# A minibinder for a Leptospiraceae tetratricopeptide repeat protein

The binder covers a broad, mostly helical surface of a tetratricopeptide repeat protein from Leptospiraceae, where aromatic and aliphatic side chains lie among charged ones. Its 73 residues meet this surface through two strands, two helices and several loops.

Target sequence: MSSNSLQAQLDLAKQFFRIGDLDRAEYHTRAFLEMNENEEAYFYLGLIQNSQNKWDEALISYYKAVSINHDYGNPCNEIGVLLLRMGKDKEAIYWLKKSVRCTQNDAPHISFFNLATLYKLWNRPERSLQYLHKAMEIKKDFPEAWKMWDELKKDKNESTNAN

Starting binder: MRKKVKVYKYSPDGPDSPDDDPLYIYPDQNDDEIEFLKQLLEAFKEQGNIGGLMTEEDAEWIEEELEELEEEE

The predicted pose of the binder on its target:
């Protein structure tokens, strides 16, 4: 009874988050956590807090998810993106790289794309293309990745031809 | 001037459903990655698992990454 009831409560929190009811999503997530320390629940608490623009609290929640399960890549990507939003670019690169090394990652192509974006900005087009290739291997239908690929190849051709 | 870039957040609708409202950020154009990773390794060696967030396995791949980055420069 309580094990099925707990899982149903977390599932309900996810549904409330999906429809944008952040107050009910937070209520059910915290109620779940009172009964069961869980990395997925902390990940969702972080997602909820980030949507409420509570960035420092979201980081704490994501860090708790990672401390429970170091192979859980979902919060690692979100930590990286949030740190980028906060201007902490160097710390963000570590978390994005950790994310793609985690085996429990629902969407590693997103982290590969975010890494490719940073290396393009840092004028490291060969590394950017390598990460982009990995992103597109995972998700073939990724128009933004293909667009960046074309931009990087065009820039290389213009640099080569501009003597 | 900082360049605007697009990054993607996790989408609860599934891995095939990227966020329709992507996040635009303005990161610094710096490439101090090697120096930062060296500092992170030194902190790990001095403190162990930096607040419970970094494992020995993480330190190992950082060392491998540093070697690759330094060979490129």
């Amino acid at each position: 009874m309580s094990s099925n009831s707990l899982q149903a409560q977390l599932d309900l929190a996810k549904q409330f988050f999906r429809i944008g009811d952040l107050d009910r999503a937070e209520y059910h997530t915290r109620a779940f956590l009172e009964m069961n320390e869980n990395e997925e629940a902390y990940f969702y608490l972080g997602l909820i807090q980030n949507s409420q623009n509570k960035w420092d609290e979201a980081l704490i929640s994501y860090y708790k998810a990672v401390s429970i399960n170091h192979d859980y890549g979902n919060p690692c990507n979100e930590i990286g993106v949030l740190l980028l939003r906060m201007g902490k670019d160097k710390e963000a690169i570590y978390w994005l790289k950790k994310s793609v090394r985690c085996t429990q990652n629902d969407a590693p192509h997103i982290s590969f794309f975010n890494l490719a974006t940073l290396y393009k900005l840092w004028n490291r087009p060969e590394r950017s293309l390598q990460y982009l290739h990995k992103a597109m291997e995972i998700k073939k239908d990724f128009p933004e990745a293909w667009k960046m690929w074309d931009e990087l190849k065009k820039d290389k051709n213009e640099s080569t031809n501009a003597n | 001037m900082r360049k605007k870039v697009k990054v993607y957040k996790y989408s609860p609708d599934g891995p095939d459903s990227p966020d329709d409202d992507p996040l635009y950020i303005y990161p610094d154009q710096n490439d101090d990655e090697i120096e930062f990773l060296k500092q992170l390794l030194e902190a790990f060696k001095e403190q162990g698992n930096i607040g419970g967030l970094m494992t020995e396995e993480d330190a190992e791949w950082i060392e491998e990454e540093l070697e690759e980055l330094e060979e490129e420069e």

All structures and outcomes here are computed rather than measured, so real binding may differ. Each round mutates the current lead, initially the starting binder.

## The helices and surrounding loops

Round 1 combines D16P and E65R, and predicted affinity falls sharply. The binder's loop residue D16 pairs with target K139, and E65 on helix 2 with target K97 and R127. The variant cannot be placed reliably; lost salt bridges and repulsion of the new arginine are plausible causes.

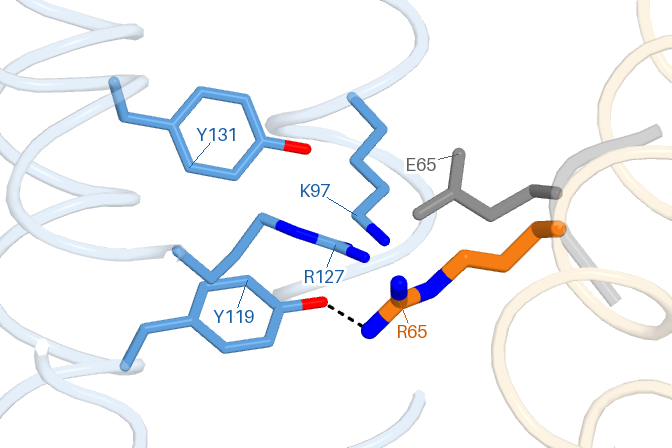
E65R, with the old side chain in gray, the new one in orange, and target K97, Y119, R127 and Y131 in blue. Only one of the repeated predictions is pictured each time, with dashes for its possible hydrogen bonds; the text counts only contacts that most of the models share.

Round 2 brings F36L and G52A, which are predicted to be tolerated, without gain. On helix 1, leucine keeps the contact with target K90 but not E91. The loop alanine only grazes target H70, losing glycine's backbone hydrogen bond. Neither mutation is kept.

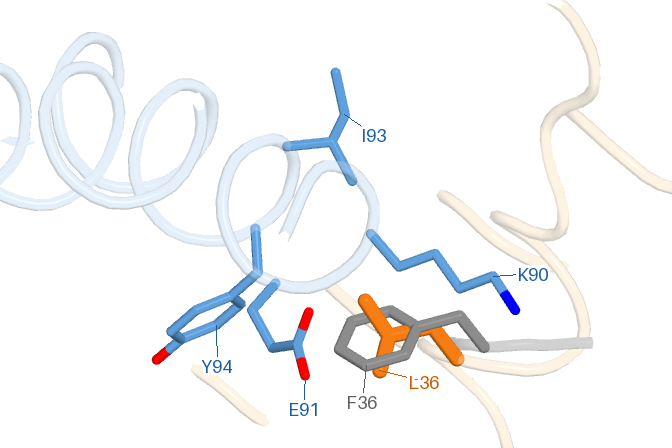
F36L beside target K90, E91, I93 and Y94.

With L53F and E65R in round 3, the binder is predicted to bind far more weakly. Its loop residue L53 rests against target Y63 and W95, but phenylalanine's fit is unknown because no dependable complex emerges. Sharing this outcome with round 1 makes E65R the likelier culprit.

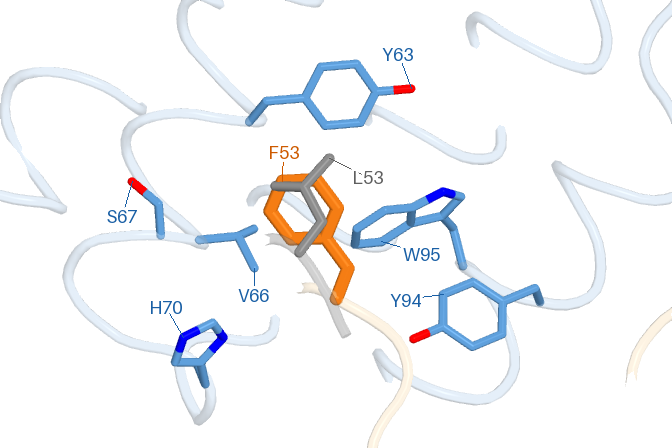
L53F near target Y63, V66 and W95.

In round 4, K9V leaves predicted affinity essentially unchanged. Valine settles against target E78 and V81, which the loop lysine only brushes, while binder E33 loses its packing against target Y119. The current lead stays.

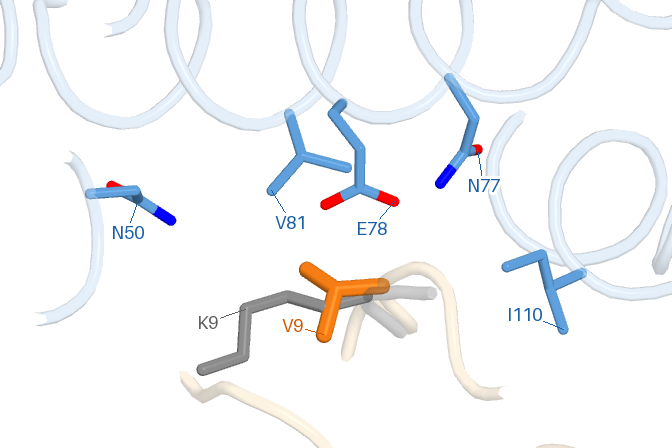
K9V with target N77, E78, V81 and I110.

Round 5 pairs L23V with E65L and is predicted to be harmless. On strand 2, the shorter valine loosens its contact with target R85. Leucine at binder position 65 still touches target K97 without salt bridges, suggesting that an acid is dispensable there. The pair is not retained.

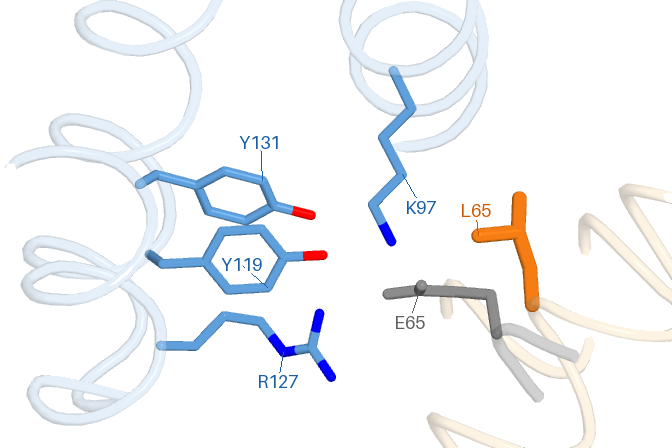
E65L facing target K97 and R127.

Predicted affinity falls in round 6, with Y10E and F36L. The binder's loop residue Y10 lies against target F43, L47, N74 and E78 and hydrogen-bonds to target D106. Glutamate loses most of this packing and brings like charge near target E78. Since F36L is tolerated in round 2, Y10E is probably responsible.

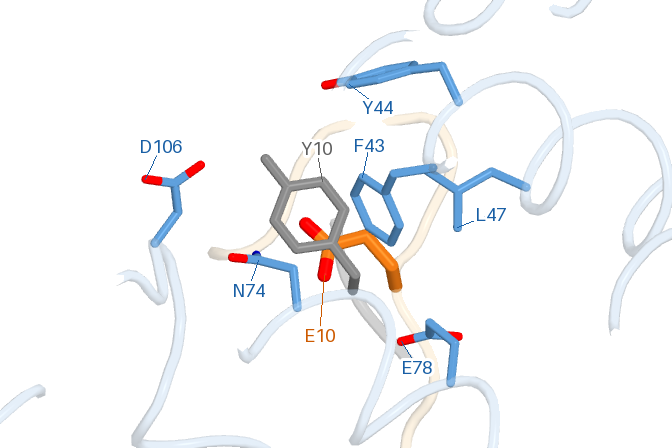
Y10E among target F43, L47, E78 and D106.

E33L and L69R, in round 7, are predicted to be severely damaging. On helix 1, binder E33 forms a salt bridge with target K97 and a hydrogen bond with target Y119, which leucine cannot do. Binder L69 leans on target R127, which could repel an arginine, though the variant's placement is too uncertain to tell.

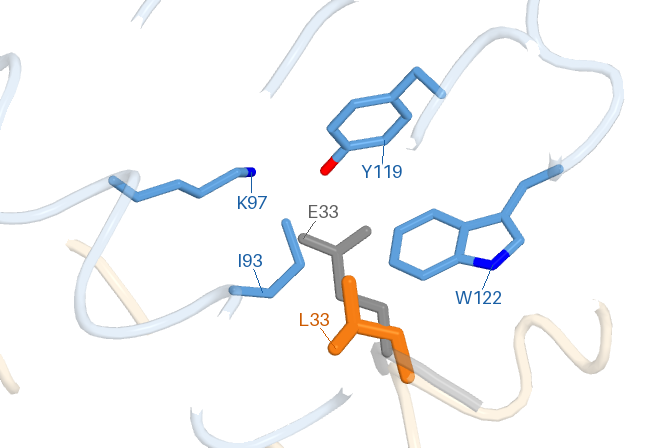
E33L beside target I93, K97, Y119 and W122.

Round 8 introduces N49S and E65D, and predicted affinity rises. Binder position 49, in a loop, makes no lasting contact either way, and aspartate preserves the salt bridges to target K97 and R127. Binder L53 newly touches target V66, but the contacts do not clearly explain the gain. Both mutations enter the current lead.

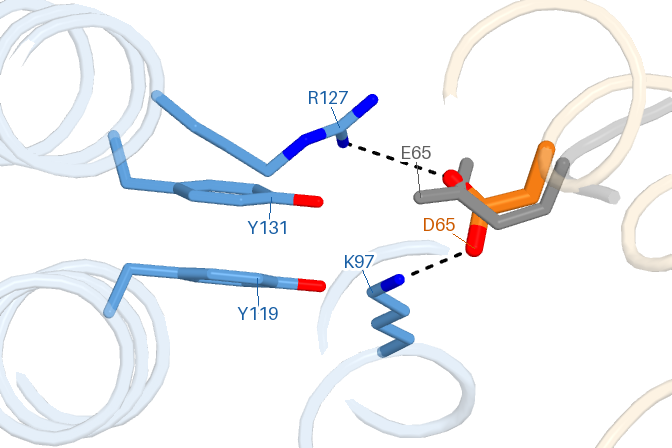
E65D with target K97, Y119 and R127.

Carrying E33L alone in round 9, the binder is predicted to bind more weakly. Leucine sits against target Y119 and W122 but gives up target I93 and the polar bonds to target K97 and Y119. The new packing apparently does not cover the loss.

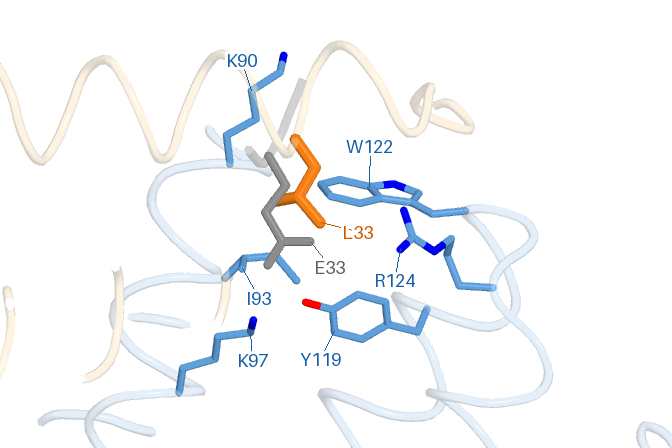
E33L amid target I93, K97, Y119, W122 and R124.

## The loops, strand 1 and helix 2

Round 10 tests P18E with T55A, a pair predicted to be harmful. Glutamate loses the loop proline's contact with target K139, whereas alanine still touches target H70. Losing proline's packing or stiffness may matter, but the mutations are not tested separately.

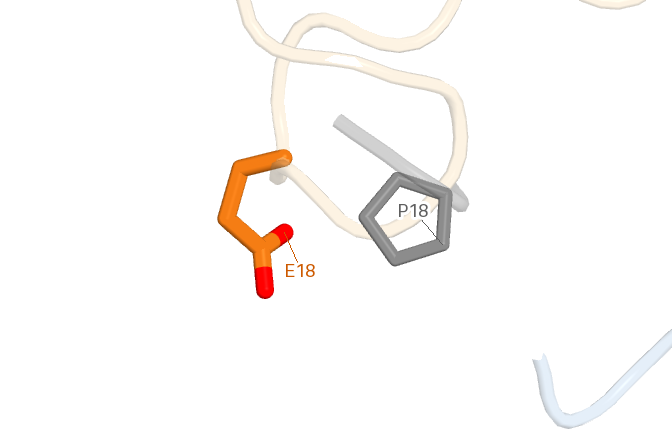
P18E, with the old binder overlaid on the new pose and no target residue near enough to draw.

In round 11, I50V and G51D are predicted to be neutral and are not kept. Neither loop position engages the target consistently, before or after, which may explain the indifference.

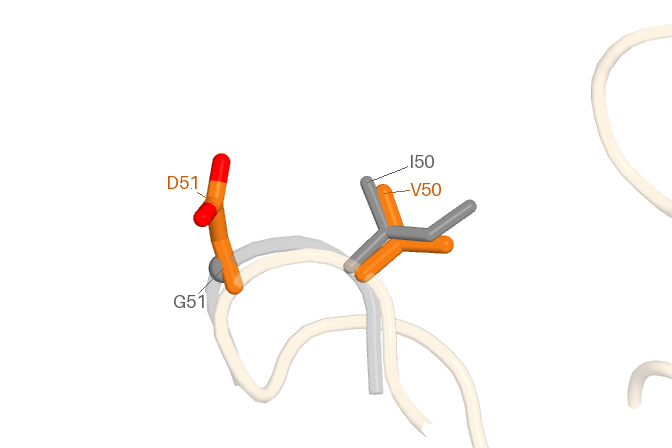
I50V and G51D, with no target residue within drawing range.

Y8K and D31P follow in round 12, and predicted affinity holds level. The loop lysine keeps the backbone hydrogen bonds to target N77 and N114 and the packing against target I110, F113 and F142, adding a salt bridge to target E144. Proline reaches target W122. These additions bring no net benefit, and the current lead stands.

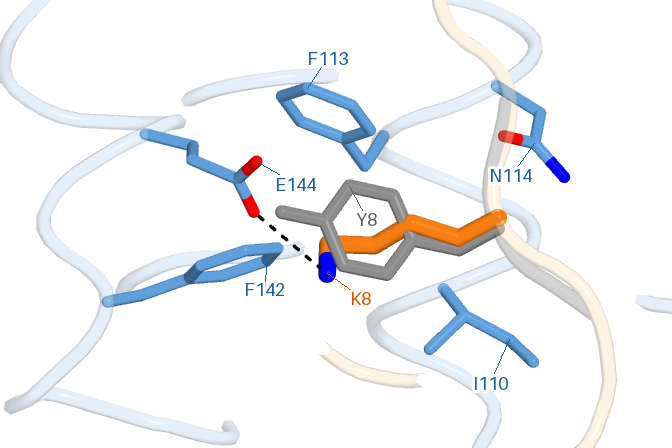
Y8K near target I110, F113, N114, F142 and E144.

Round 13 makes D58R and E72A, and predicted affinity falls steeply. These helix 2 acids pair with target K98 and R127, respectively. No trustworthy arrangement is found for the variant; reversing one charge and removing the other probably spoils the match to this basic surface.

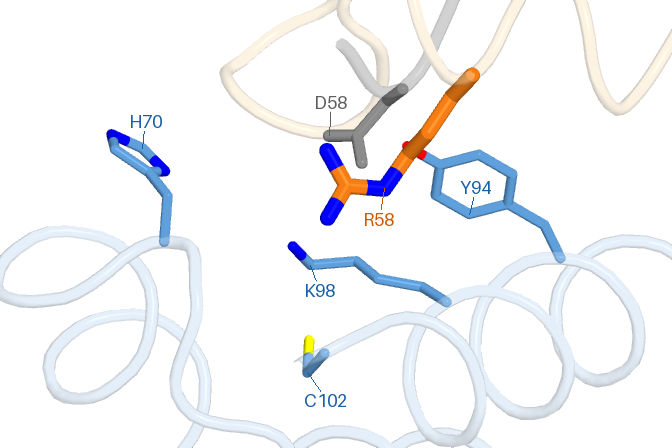
D58R beside target H70, Y94 and K98.

V7Q, in round 14, is predicted to be damaging. Like the strand 1 valine, glutamine touches target V81 and N114, and it adds target L84 and a hydrogen bond to the N114 backbone. However, binder P27 loses target L121. Accommodating a longer, polar side chain may cost more than the bond returns.

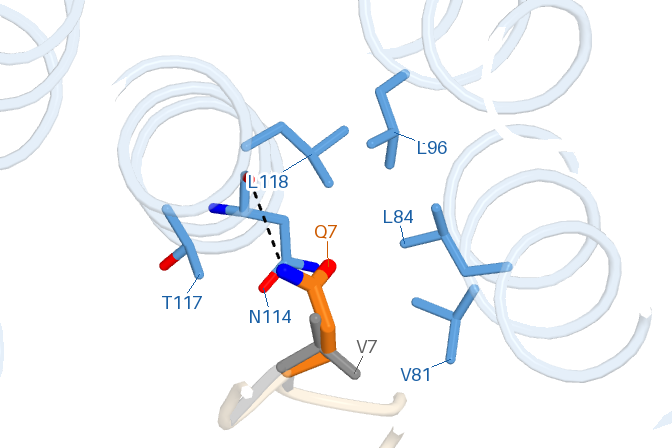
V7Q among target V81, L84, N114 and L118.

## Helix 1 and its neighbours

With E33K in round 15, the binder is predicted to bind much more weakly. Lysine replaces the acid that pairs with target K97, so repulsion is a reasonable inference, although the variant has no reliable placement to confirm it.

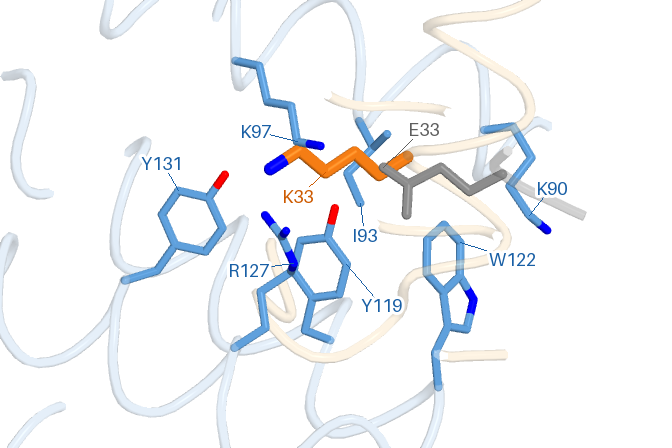
E33K laid onto the earlier design's pose, with target I93, K97, Y119 and W122.

Round 16 joins Q29V and L69W, together predicted to be harmful. Valine loses the loop glutamine's contacts with target L121 and W122. Tryptophan spreads from target R127 onto Y119 and R124, while binder D65 stops packing against target K97. Either the lost loop contacts or the added bulk could be responsible.

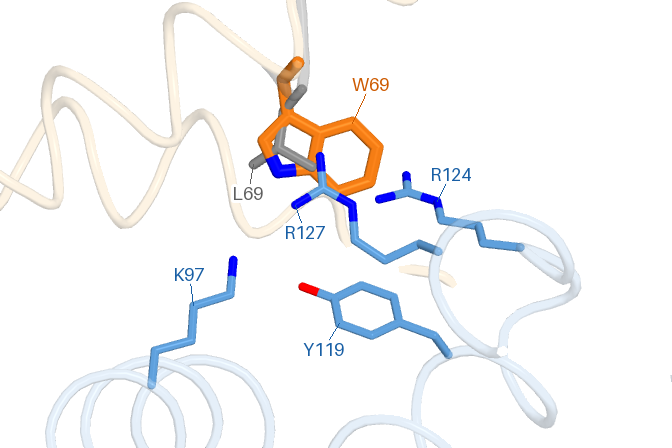
L69W with target K97, Y119, R124 and R127.

In round 17, Q29K and D31A are predicted to be advantageous. Lysine keeps the contact with target L121, and alanine meets target W122, where aspartate has no stable contact. Binder R2 also gains a salt bridge to target D89. A small nonpolar group may suit the tryptophan, but neither mutation can be credited alone. Both are carried forward.

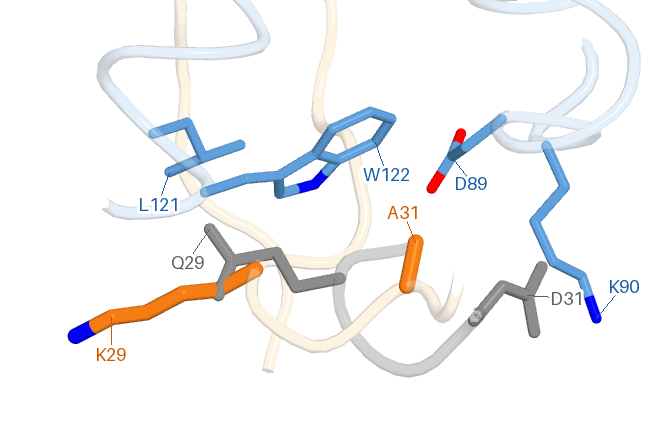
Q29K and D31A near target D89, K90, L121 and W122.

Round 18 makes E33M, and the binder is predicted to bind more tightly. Methionine keeps the packing against target I93, Y119 and W122 without glutamate's polar bonds, and binder D32 and I34 gain contacts with target R124. Its flexible, unbranched chain may fit better than leucine, which loses target I93, although that comparison involves an earlier lead. E33M is kept.

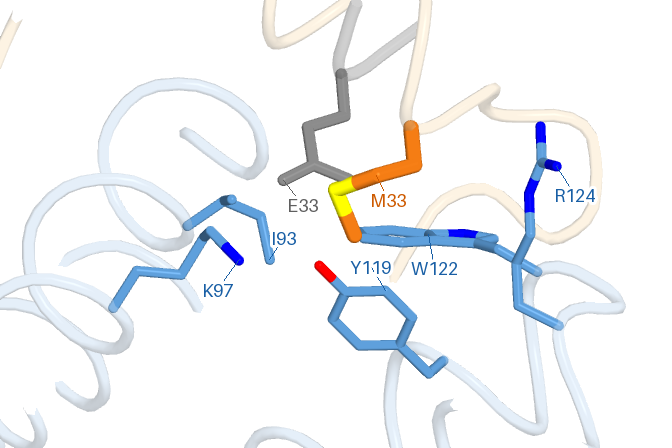
E33M among target I93, K97, Y119, W122 and R124.

## The whole interface

The best design carries Q29K, D31A, E33M, N49S and E65D. Its interface is modelled with confidence, and it is predicted to bind far more tightly than the starting binder.

Final sequence: MRKKVKVYKYSPDGPDSPDDDPLYIYPDKNADMIEFLKQLLEAFKEQGSIGGLMTEEDAEWIEEDLEELEEEE

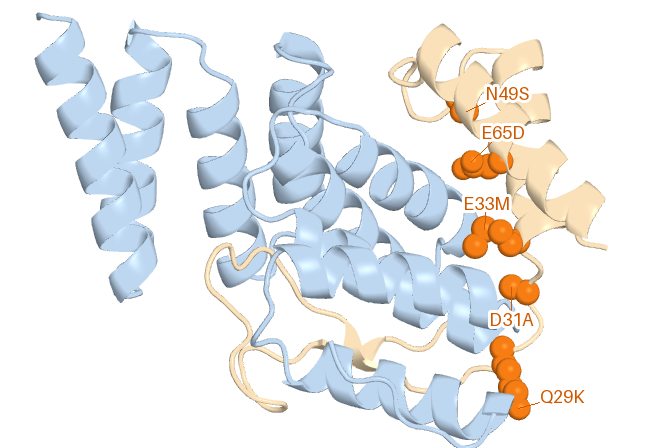
The final complex, with the target pale blue, the binder pale orange and side chains that differ from the start as orange spheres.

The predictions favor methionine at binder position 33, against target I93, Y119 and W122, with lysine at 29 and alanine at 31 as a pair nearby. They also favor keeping binder Y10 against target F43 and L47, and a compact, nonpolar valine at binder position 7. Binder L40, W61 and I62 surround target Y94 in the model, though they remain untested.

Along helix 2, the predictions favor an acidic face: binder D58 opposite target K98, D65 opposite target K97, and E68 and E72 opposite target R127. Position 65 also appears to tolerate leucine.

They disfavor lysine or leucine at binder position 33 and glutamine at 7. Paired mutations also argue against arginine at 58, 65 or 69, glutamate at 10 and, less clearly, tryptophan at 69. Extra contacts alone do not reliably raise predicted affinity; matching the local shape and charge appears to matter more.